# An antibody Fv against archaeal ribosomal protein eS24

The target is the archaeal small ribosomal subunit protein eS24: MNVDIISEEENPMLHRTDIRFETVHDEATPSRLSVRDSLAAKLDKASEEVVVHELNTKFGMRKTIGYAKVYDSAGDALDVEQDHMLERNKIGDDDA

The starting binder, numbered sequentially along VH and along VL: VH: EVKLHQSGAELVNPGASVKISCKAPGYTSTSNDREWVKQRPGHGLEWIGEIFPEIGITNYNEKFKDKATFTADTSSNTAYMQLSSLTSDDSAVYYCAKEWMTYWGQGTTVTVSS VL: DIELTQSPSSMYASLGERVTITCKASQDIGKNFNWFQQKPGKSPKTLIYHTDWLTDGVPSRFSGSGSGQDYSLIISSLEFEDMGIYYCLQQWGLPETFGGGTKLELK

In silico complex, binder last:
């Protein structure tokens, strides 16, 4: 899946970069984790360093716009993100 | 500043066709998606449709499905809209846009003479 | 088609005034909602996309909000260069549709 970056905003205090992006897909709306993994690959990051916050698909179309926070490390994400967001992105405790 | 580059103004006879080009600079996103918009003098904006060349999908506003035809040349980052069977109602400024319309072309004025 | 009812159709405002322009959709729509400014003889300029995301280079006095059917563009302190026509757009459903516009003039 190809993901195109619309804008980037660095936040050095939180050890992250905030990303607005879009993706075009000829199948159903991609999953949050599929988008996370594609962003990580494009940005040369580990998947656990990428937290997808929003995904909004155009109705009846194969285009999605989204918002993600890309951390310097998975530890930085664990320090900043709320528990429900970490759970949605499968970051942290995988031994449940 | 990123801007899309459209072909120049057209003065055409009724019943003719016109083809408008829309080129994105090479440093923009790799997406070749384009949206097309019509604006008549003193009127609002109308969405004509969009093209997604990489997945082979085109969506036309039903109002324009027999008027507009979209094509693209992905190697040159250029999209095209052909308007056929022109009438005075087709006299307008036509815009292209991309990336959820965060980038716009400068517009192409089409004038259909009598 | 999803209709967007934009209000007001025109207005006068003073420099430094807070300006609110509204757009009501004919059905619930998502966050794929934009606000444009257009000056005479120019192409539209996107101010806000995705309901409340400010486009790069747009002054922070502009903001957007909304959900469901009700969307607003807010100019916190009107400046002279803010004169023009403002349009809303939904990109949630097909066809995409625009509001009728709001002409903003100095009082």
């Amino acid at each position: 899946m190809n993901v195109d970056i619309i804008s980037e905003e660095e936040n050095p205090m939180l050890h992250r970069t905030d990303i607005r992006f879009e993706t075009v897909h000829d199948e159903a709306t991609p999953s949050r984790l599929s988008v996370r993994d594609s962003l990580a690959a494009k940005l040369d990051k580990a998947s656990e360093e990428v937290v997808v916050h929003e995904l909004n698909t155009k109705f009846g179309m194969r285009k999605t716009i989204g918002y993600a926070k890309v951390y310097d490390s998975a530890g930085d994400a664990l320090d900043v993100e709320q528990d429900h967001m970490l759970e949605r992105n499968k970051i942290g405790d995988d031994d449940a | 500043e990123v801007k899309l580059h459209q072909s120049g103004a057209e003065l055409v006879n009724p019943g003719a066709s016109v083809k408008i080009s829309c080129k994105a600079p090479g440093y923009t996103s790799t997406s070749n998606d384009r949206e097309w918009v019509k604006q008549r003098p003193g009127h609002g904006l109308e969405w004509i449709g969009e093209i997604f060349p990489e997945i082979g999908i085109t969506n036309y506003n039903e109002k324009f499905k027999d008027k507009a035809t979209f094509t693209a040349d992905t190697s040159s980052n250029t999209a095209y809209m052909q308007l056929s069977s022109l009438t005075s109602d087709d006299s307008a400024v036509y815009y292209c846009a991309k990336e959820w319309m965060t980038y716009w072309g400068q517009g192409t004025t089409v004038t259909v003479s009598s | 088609d999803i209709e967007l009812t934009q209000s007001p159709s025109s207005m006068y405002a003073s420099l430094g005034e807070r300006v609110t322009i509204t757009c009501k959709a004919s059905q619930d729509i998502g966050k794929n909602f934009n606000w444009f400014q257009q000056k005479p003889g120019k192409s539209p300029k996107t101010l806000i996309y995705h309901t409340d995301w400010l486009t790069d280079g747009v002054p922070s006095r502009f903001s957007g909000s909304g959900s469901g059917q009700d969307y607003s563009l807010i100019i916190s302190s009107l400046e002279f260069e803010d004169m023009g026509i403002y349009y809303c757009l939904q990109q949630w459903g097909l066809p995409e549709t625009f509001g009728g516009g709001t002409k903003l003039e100095l009082k």

Every structure and outcome here is a computed prediction, with no experimental confirmation.

## CDR-H1 and its neighbouring loops

After VH D33->P and VL L54->F, does the binder bind more or less avidly? Less avidly, the prediction suggests. In the parent sequence, the best design so far, VH D33 sits near the like-charged target E22, and VL L54 makes a backbone hydrogen bond to target R20. Removing the acid could ease repulsion, but proline also constrains the backbone. The variant has no reliable pose, leaving the cause open.

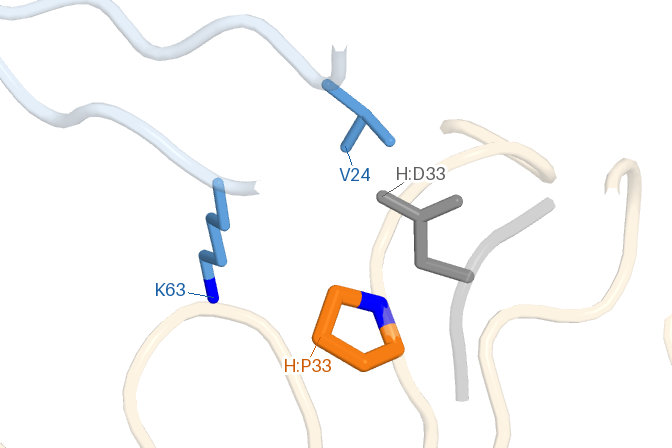
VH D33->P beside target V24 and K63, with the old side chain gray, the new one orange and target residues blue. In every panel, a dashed line is a polar contact in that particular model; the description keeps to bonds found in a majority of the models.

Would VH S31->T and D33->W, with VL H50->Y and W92->Y, compromise the hold on the target? Yes, it is predicted to loosen. VH S31 only grazes the target, whereas VL H50 hydrogen-bonds to target N56 and VL W92 pairs backbones with target F59. Larger rings at VH 33 and VL 50 might crowd the interface, but no dependable pose confirms this.

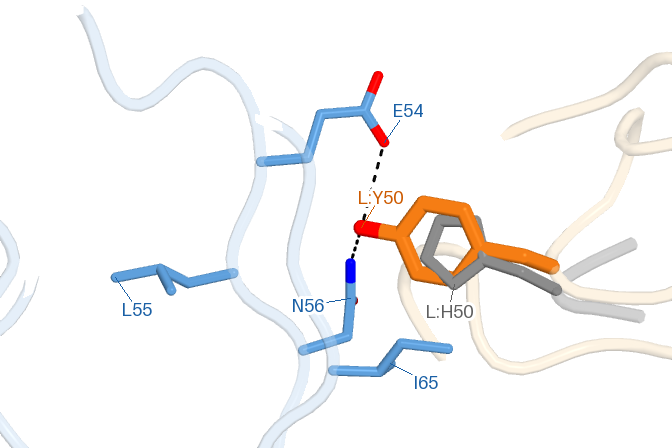
VL H50->Y with target E54, N56 and I65.

Do VH S31->D and I55->M reduce binding? Yes, predicted binding falls, and the pose becomes uncertain. VH I55 packs against target V24, D26 and R62, which flexible methionine may do less well. Aspartate at VH 31 could also be repelled by nearby target D4 and E22.

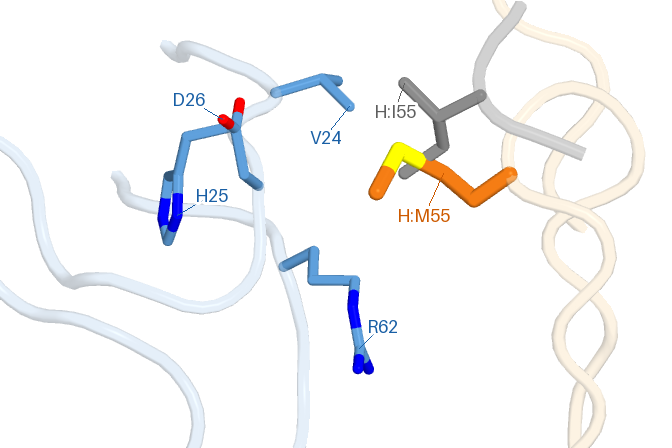
VH I55->M with target V24, D26 and R62.

Is binding stronger or weaker with VH S31->M, D33->L and F52->L plus VL G93->A? Much weaker, as modelled. The ring of VH F52 rests on target V24 and K63, while VL G93 only brushes target F59. Losing that broad aromatic surface is a plausible cost, though four mutations and an unsettled pose prevent a firm assignment.

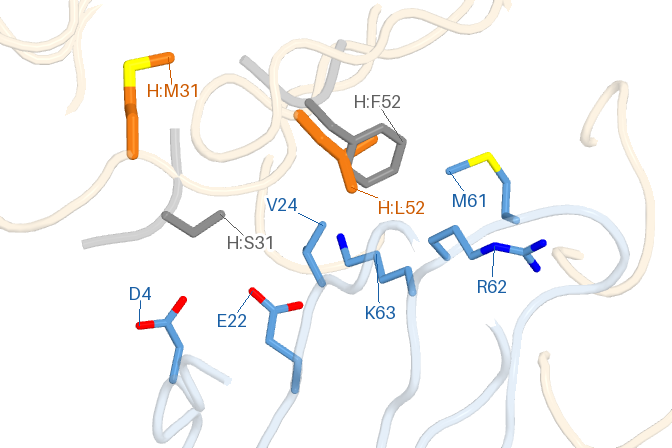
VH F52->L and S31->M, laid onto the parent pose, with target D4, E22, V24 and K63.

Do VH S29->A and N59->F, with VL Y49->R and L94->Q, make the binder more or less avid? Less avid, by prediction, with no trustworthy pose. VH N59 and VL L94 have little or no target contact, but VH S29 lies against target D4, and framework residue VL Y49 covers target I6 and I65. A charged arginine may suit those isoleucines poorly.

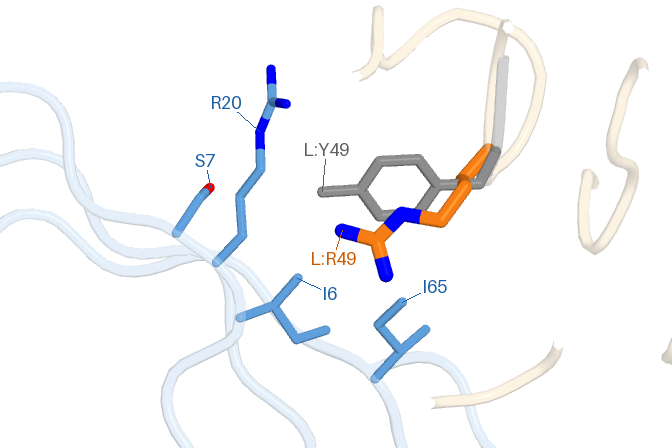
VL Y49->R, laid onto the parent pose, with target I6, R20 and I65.

## CDR-L1 and the target segment from N56 to K58

Would VL N32->F and D56->N compromise the hold? Unlikely; it is predicted to tighten. VL N32 barely reaches target N56, T57, K58 and I65, whereas phenylalanine packs against all four. VL 56 goes from skimming target S7 to having no steady contact.

Target K58 loses its salt bridge to VH E50 but gains a backbone hydrogen bond with VL Q91 and packing from VL W92. VH W100 loses contact with target E22 and T64. The new ring probably helps by filling space, although it is not tested alone. Both mutations enter the parent sequence.

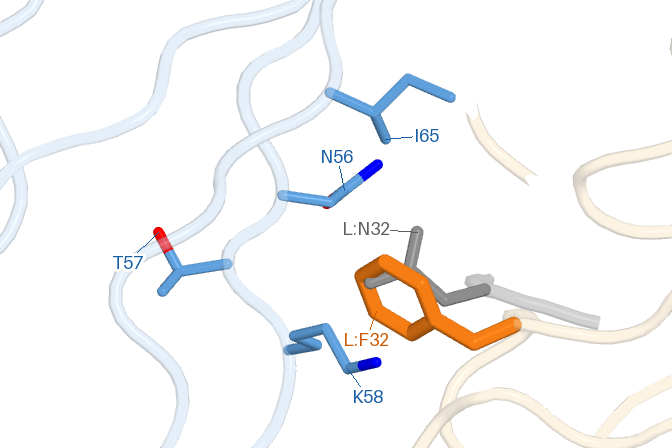
VL N32->F with target N56, T57, K58 and I65.

Do VH S29->G and VL F32->W reduce binding? Yes, in the model they do. Glycine gives up the contact with target D4, and tryptophan reaches only the residues phenylalanine already covers. Target K58 regains VH E50 but loses those contacts with VL Q91 and W92, while VH E99 approaches the like-charged target D4. The larger ring may shift the fit without adding useful packing.

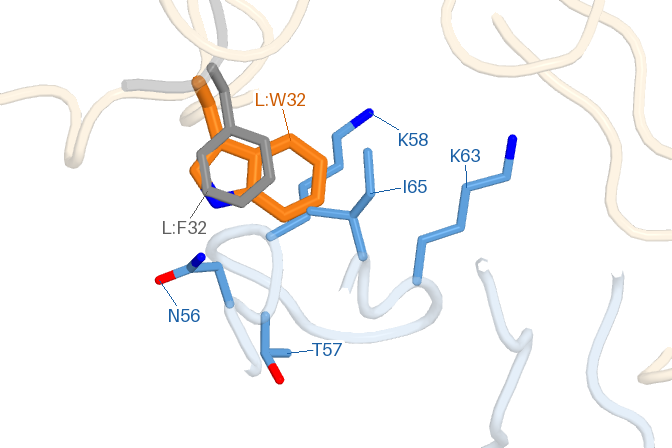
VL F32->W with target N56, T57, K58 and I65.

## The VH loops facing target D4 and V24

Which word fits binding after VH S31->V and I57->Y, stronger or weaker? Neither; the prediction is about equal. Valine turns a glancing contact into packing on target N2, D4, E22 and V24, with a backbone hydrogen bond to D4. Tyrosine settles against target R62, which isoleucine hardly reaches, while VL F32 loses target I65. The extra contacts bring no clear gain, so the parent sequence stays.

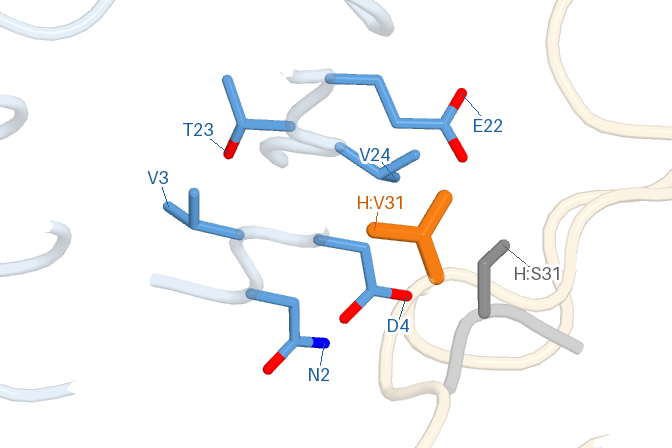
VH S31->V with target N2, D4, E22 and V24.

After VH D33->G and I55->L, with VL W53->E and L94->P, is binding more or less avid? Far less avid, the model indicates, and no pose is convincing. VH I55 packs on target V24 and D26, and leucine is a conservative replacement. VL W53 spans target R20, I65, G66 and Y67, a surface glutamate could hardly cover. That loss is a likely contributor, though glycine and proline may also disturb their loops.

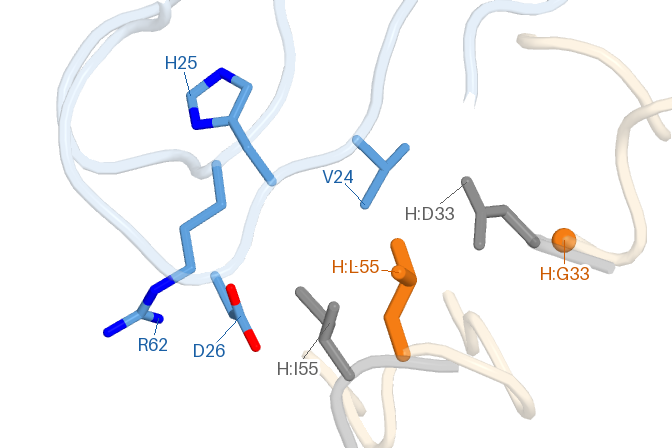
VH I55->L and D33->G, laid onto the parent pose, with target V24, D26 and R62.

## The VL surface around target I65

Would VL Y49->W and H50->K compromise the hold? Yes, severely, according to the prediction. Tryptophan keeps tyrosine's packing on target I6 and I65 and adds R20. Lysine retains histidine's hydrogen bond to target N56 and its packing on N56 and I65. VL W53 loses target G66, but so small a change in contacts does not explain the drop.

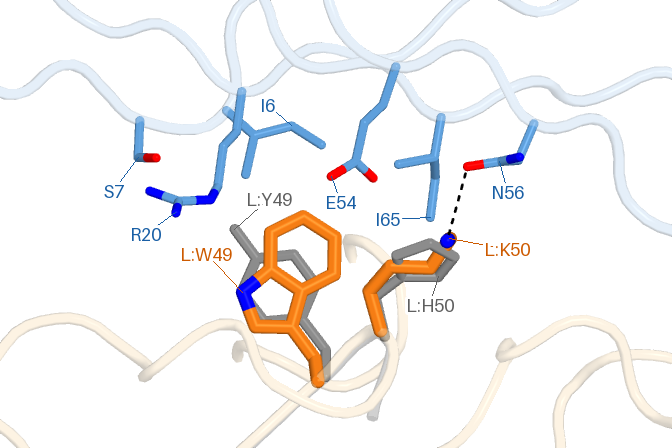
VL H50->K and Y49->W with target I6, R20, N56 and I65.

Do VH S29->K and I57->K, with VL F32->W and Y49->S, reduce binding? Yes, predicted binding drops sharply, without a credible pose. Serine is probably too small to replace VL Y49 over target I6 and I65. Lysine at VH 57 would also lie near the positive target R62, and the other mutations alter contacts with target D4 and N56 to K58.

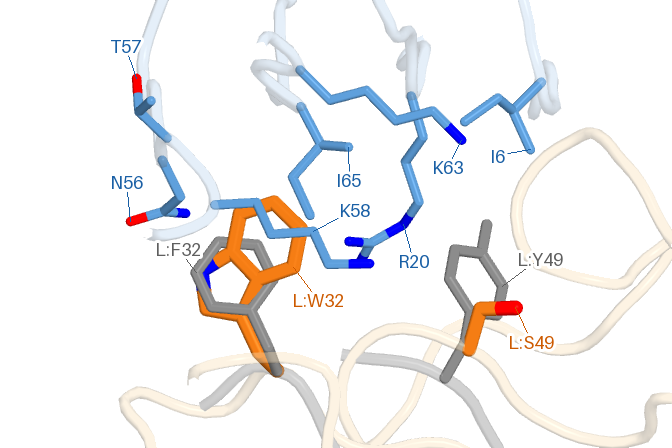
VL F32->W and Y49->S with target I6, N56, K58 and I65.

Is binding stronger or weaker with VL F32->Y and L54->K? Much weaker, by computation. Tyrosine adds hydrogen bonds to the backbone of target N56, T57 and K58 but no longer packs on I65. VL 54 loses its backbone bond to target R20, and VL W92 leaves target K58. The new bonds may not repay these losses and the cost of stripping water from a hydroxyl.

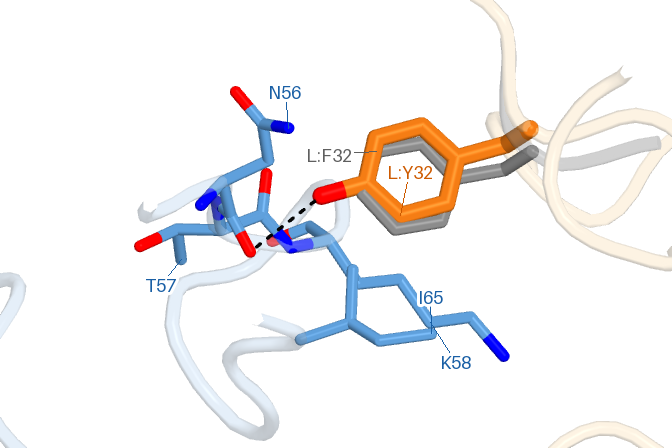
VL F32->Y with target N56, T57, K58 and I65.

With VL H50->R and L54->Y, does the binder bind more or less avidly? Less avidly, the model suggests. Arginine forms a salt bridge with target E54 and still packs on I65, but gives up histidine's hydrogen bond and packing with target N56. VL 54 again loses target R20. The salt bridge apparently cannot offset the combined losses.

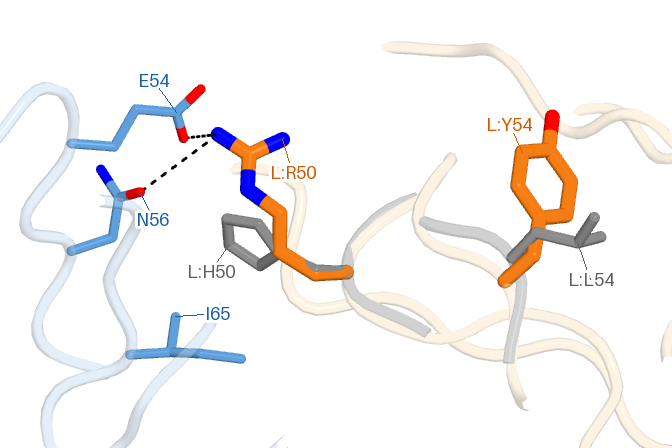
VL H50->R and L54->Y with target E54, N56 and I65.

Would VH T30->I and VL F32->Y compromise the hold? Yes, a large loss is predicted, and the pose is unresolved. VH T30 hydrogen-bonds to target N2 and D4, and isoleucine lacks its hydroxyl. Tyrosine at VL 32, over target N56 to K58, now features in both of these steep drops, though always alongside another mutation.

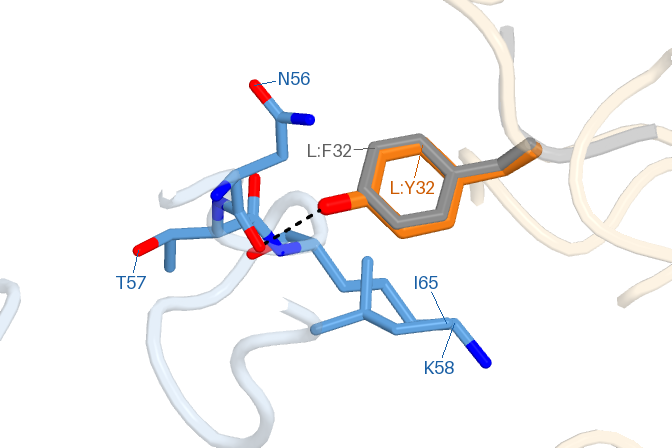
VL F32->Y beside target N56, T57, K58 and I65.

Does VH S31->L, with VL Y49->W, W53->E and L94->M, reduce binding? Yes, greatly, in a prediction that yields no firm pose. VH S31 and VL L94 have little or no contact to lose. VL Y49 and W53 both press on target I65, so changing them together may undo the aromatic cover over that patch.

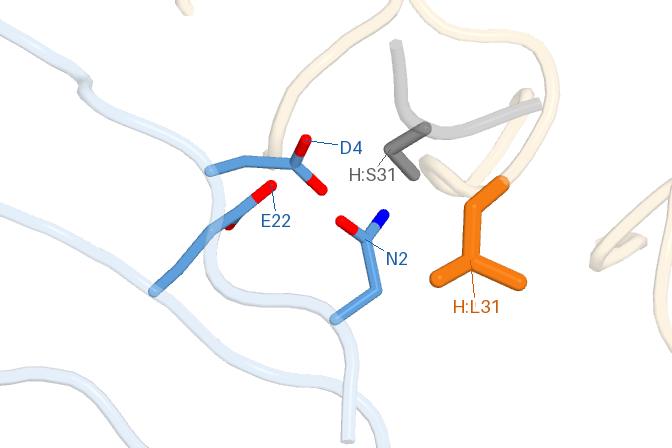
VH S31->L, laid onto the parent pose, with target N2, D4 and E22.

## CDR-H3 and the surrounding loops

Is binding stronger or weaker after VH I55->L, E99->H and T102->V plus VL G93->Q? Stronger, as predicted. VH E99 sits near the like-charged target E22, whereas histidine hydrogen-bonds to E22 and packs on it and on I6. VH V102 and VL Q93, at positions with no steady contact before, pack on target I6 and F59 respectively. VH L55 keeps the contacts with target V24 and D26.

VH S31 also gains a hydrogen bond to target D4, and VH W100 recovers its packing on target E22 and T64, although VL F32 loses target I65. Replacing repulsion with a hydrogen bond plausibly helps, but no mutation is isolated. All four are kept.

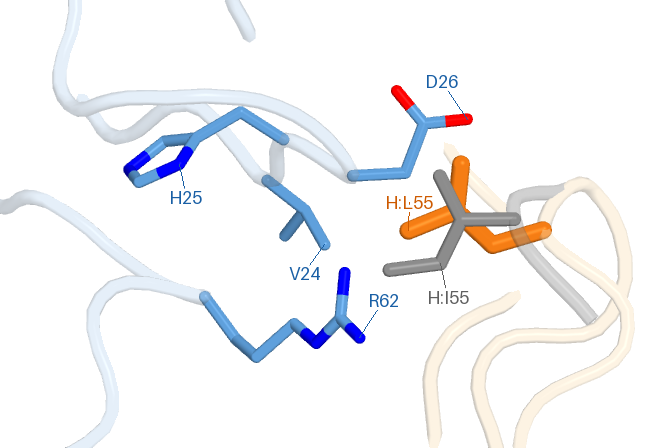
VH I55->L with target V24, D26 and R62.

## The whole interface

The best design carries VH I55->L, E99->H and T102->V with VL N32->F, D56->N and G93->Q. It is predicted to bind far better than the starting binder, with moderate confidence in the modelled interface.

Its sequence is: VH: EVKLHQSGAELVNPGASVKISCKAPGYTSTSNDREWVKQRPGHGLEWIGEIFPELGITNYNEKFKDKATFTADTSSNTAYMQLSSLTSDDSAVYYCAKHWMVYWGQGTTVTVSS VL: DIELTQSPSSMYASLGERVTITCKASQDIGKFFNWFQQKPGKSPKTLIYHTDWLTNGVPSRFSGSGSGQDYSLIISSLEFEDMGIYYCLQQWQLPETFGGGTKLELK

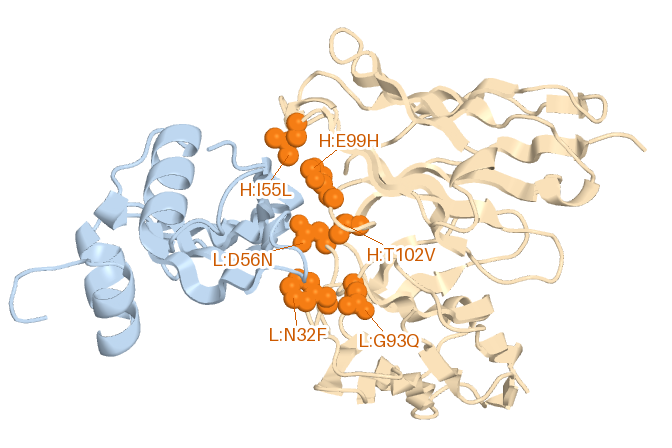
The final complex, with the target pale blue, the binder pale orange and side chains that differ from the start as orange spheres.

The predictions favor aromatic cover across the target's strands: VH W100 over target E22, K58 and K63 to I65, VH F52 over target V24 and K63, and VL Y49 and W53 around target I65. VL F32 suits target N56 to K58, while the aliphatic VH L55 and V102 meet target V24 and I6.

They also favor well-placed polar partners: VH H99 and W100 for target E22, a small hydroxyl such as VH S31 for target D4, VL H50 for target N56, and VL E96 for target K58. VL Q91 and W92 add backbone bonds with target K58 and F59.

The models argue against an acid at VH 99, tyrosine or tryptophan at VL 32, long basic side chains at VL 50, and replacing VH F52 or VL Y49, W53 or L54. VH D33 remains near target E22, yet every variant replacing it fares worse. Since mutations always come in groups, each preference is an inference, and added contacts alone do not guarantee better predicted binding.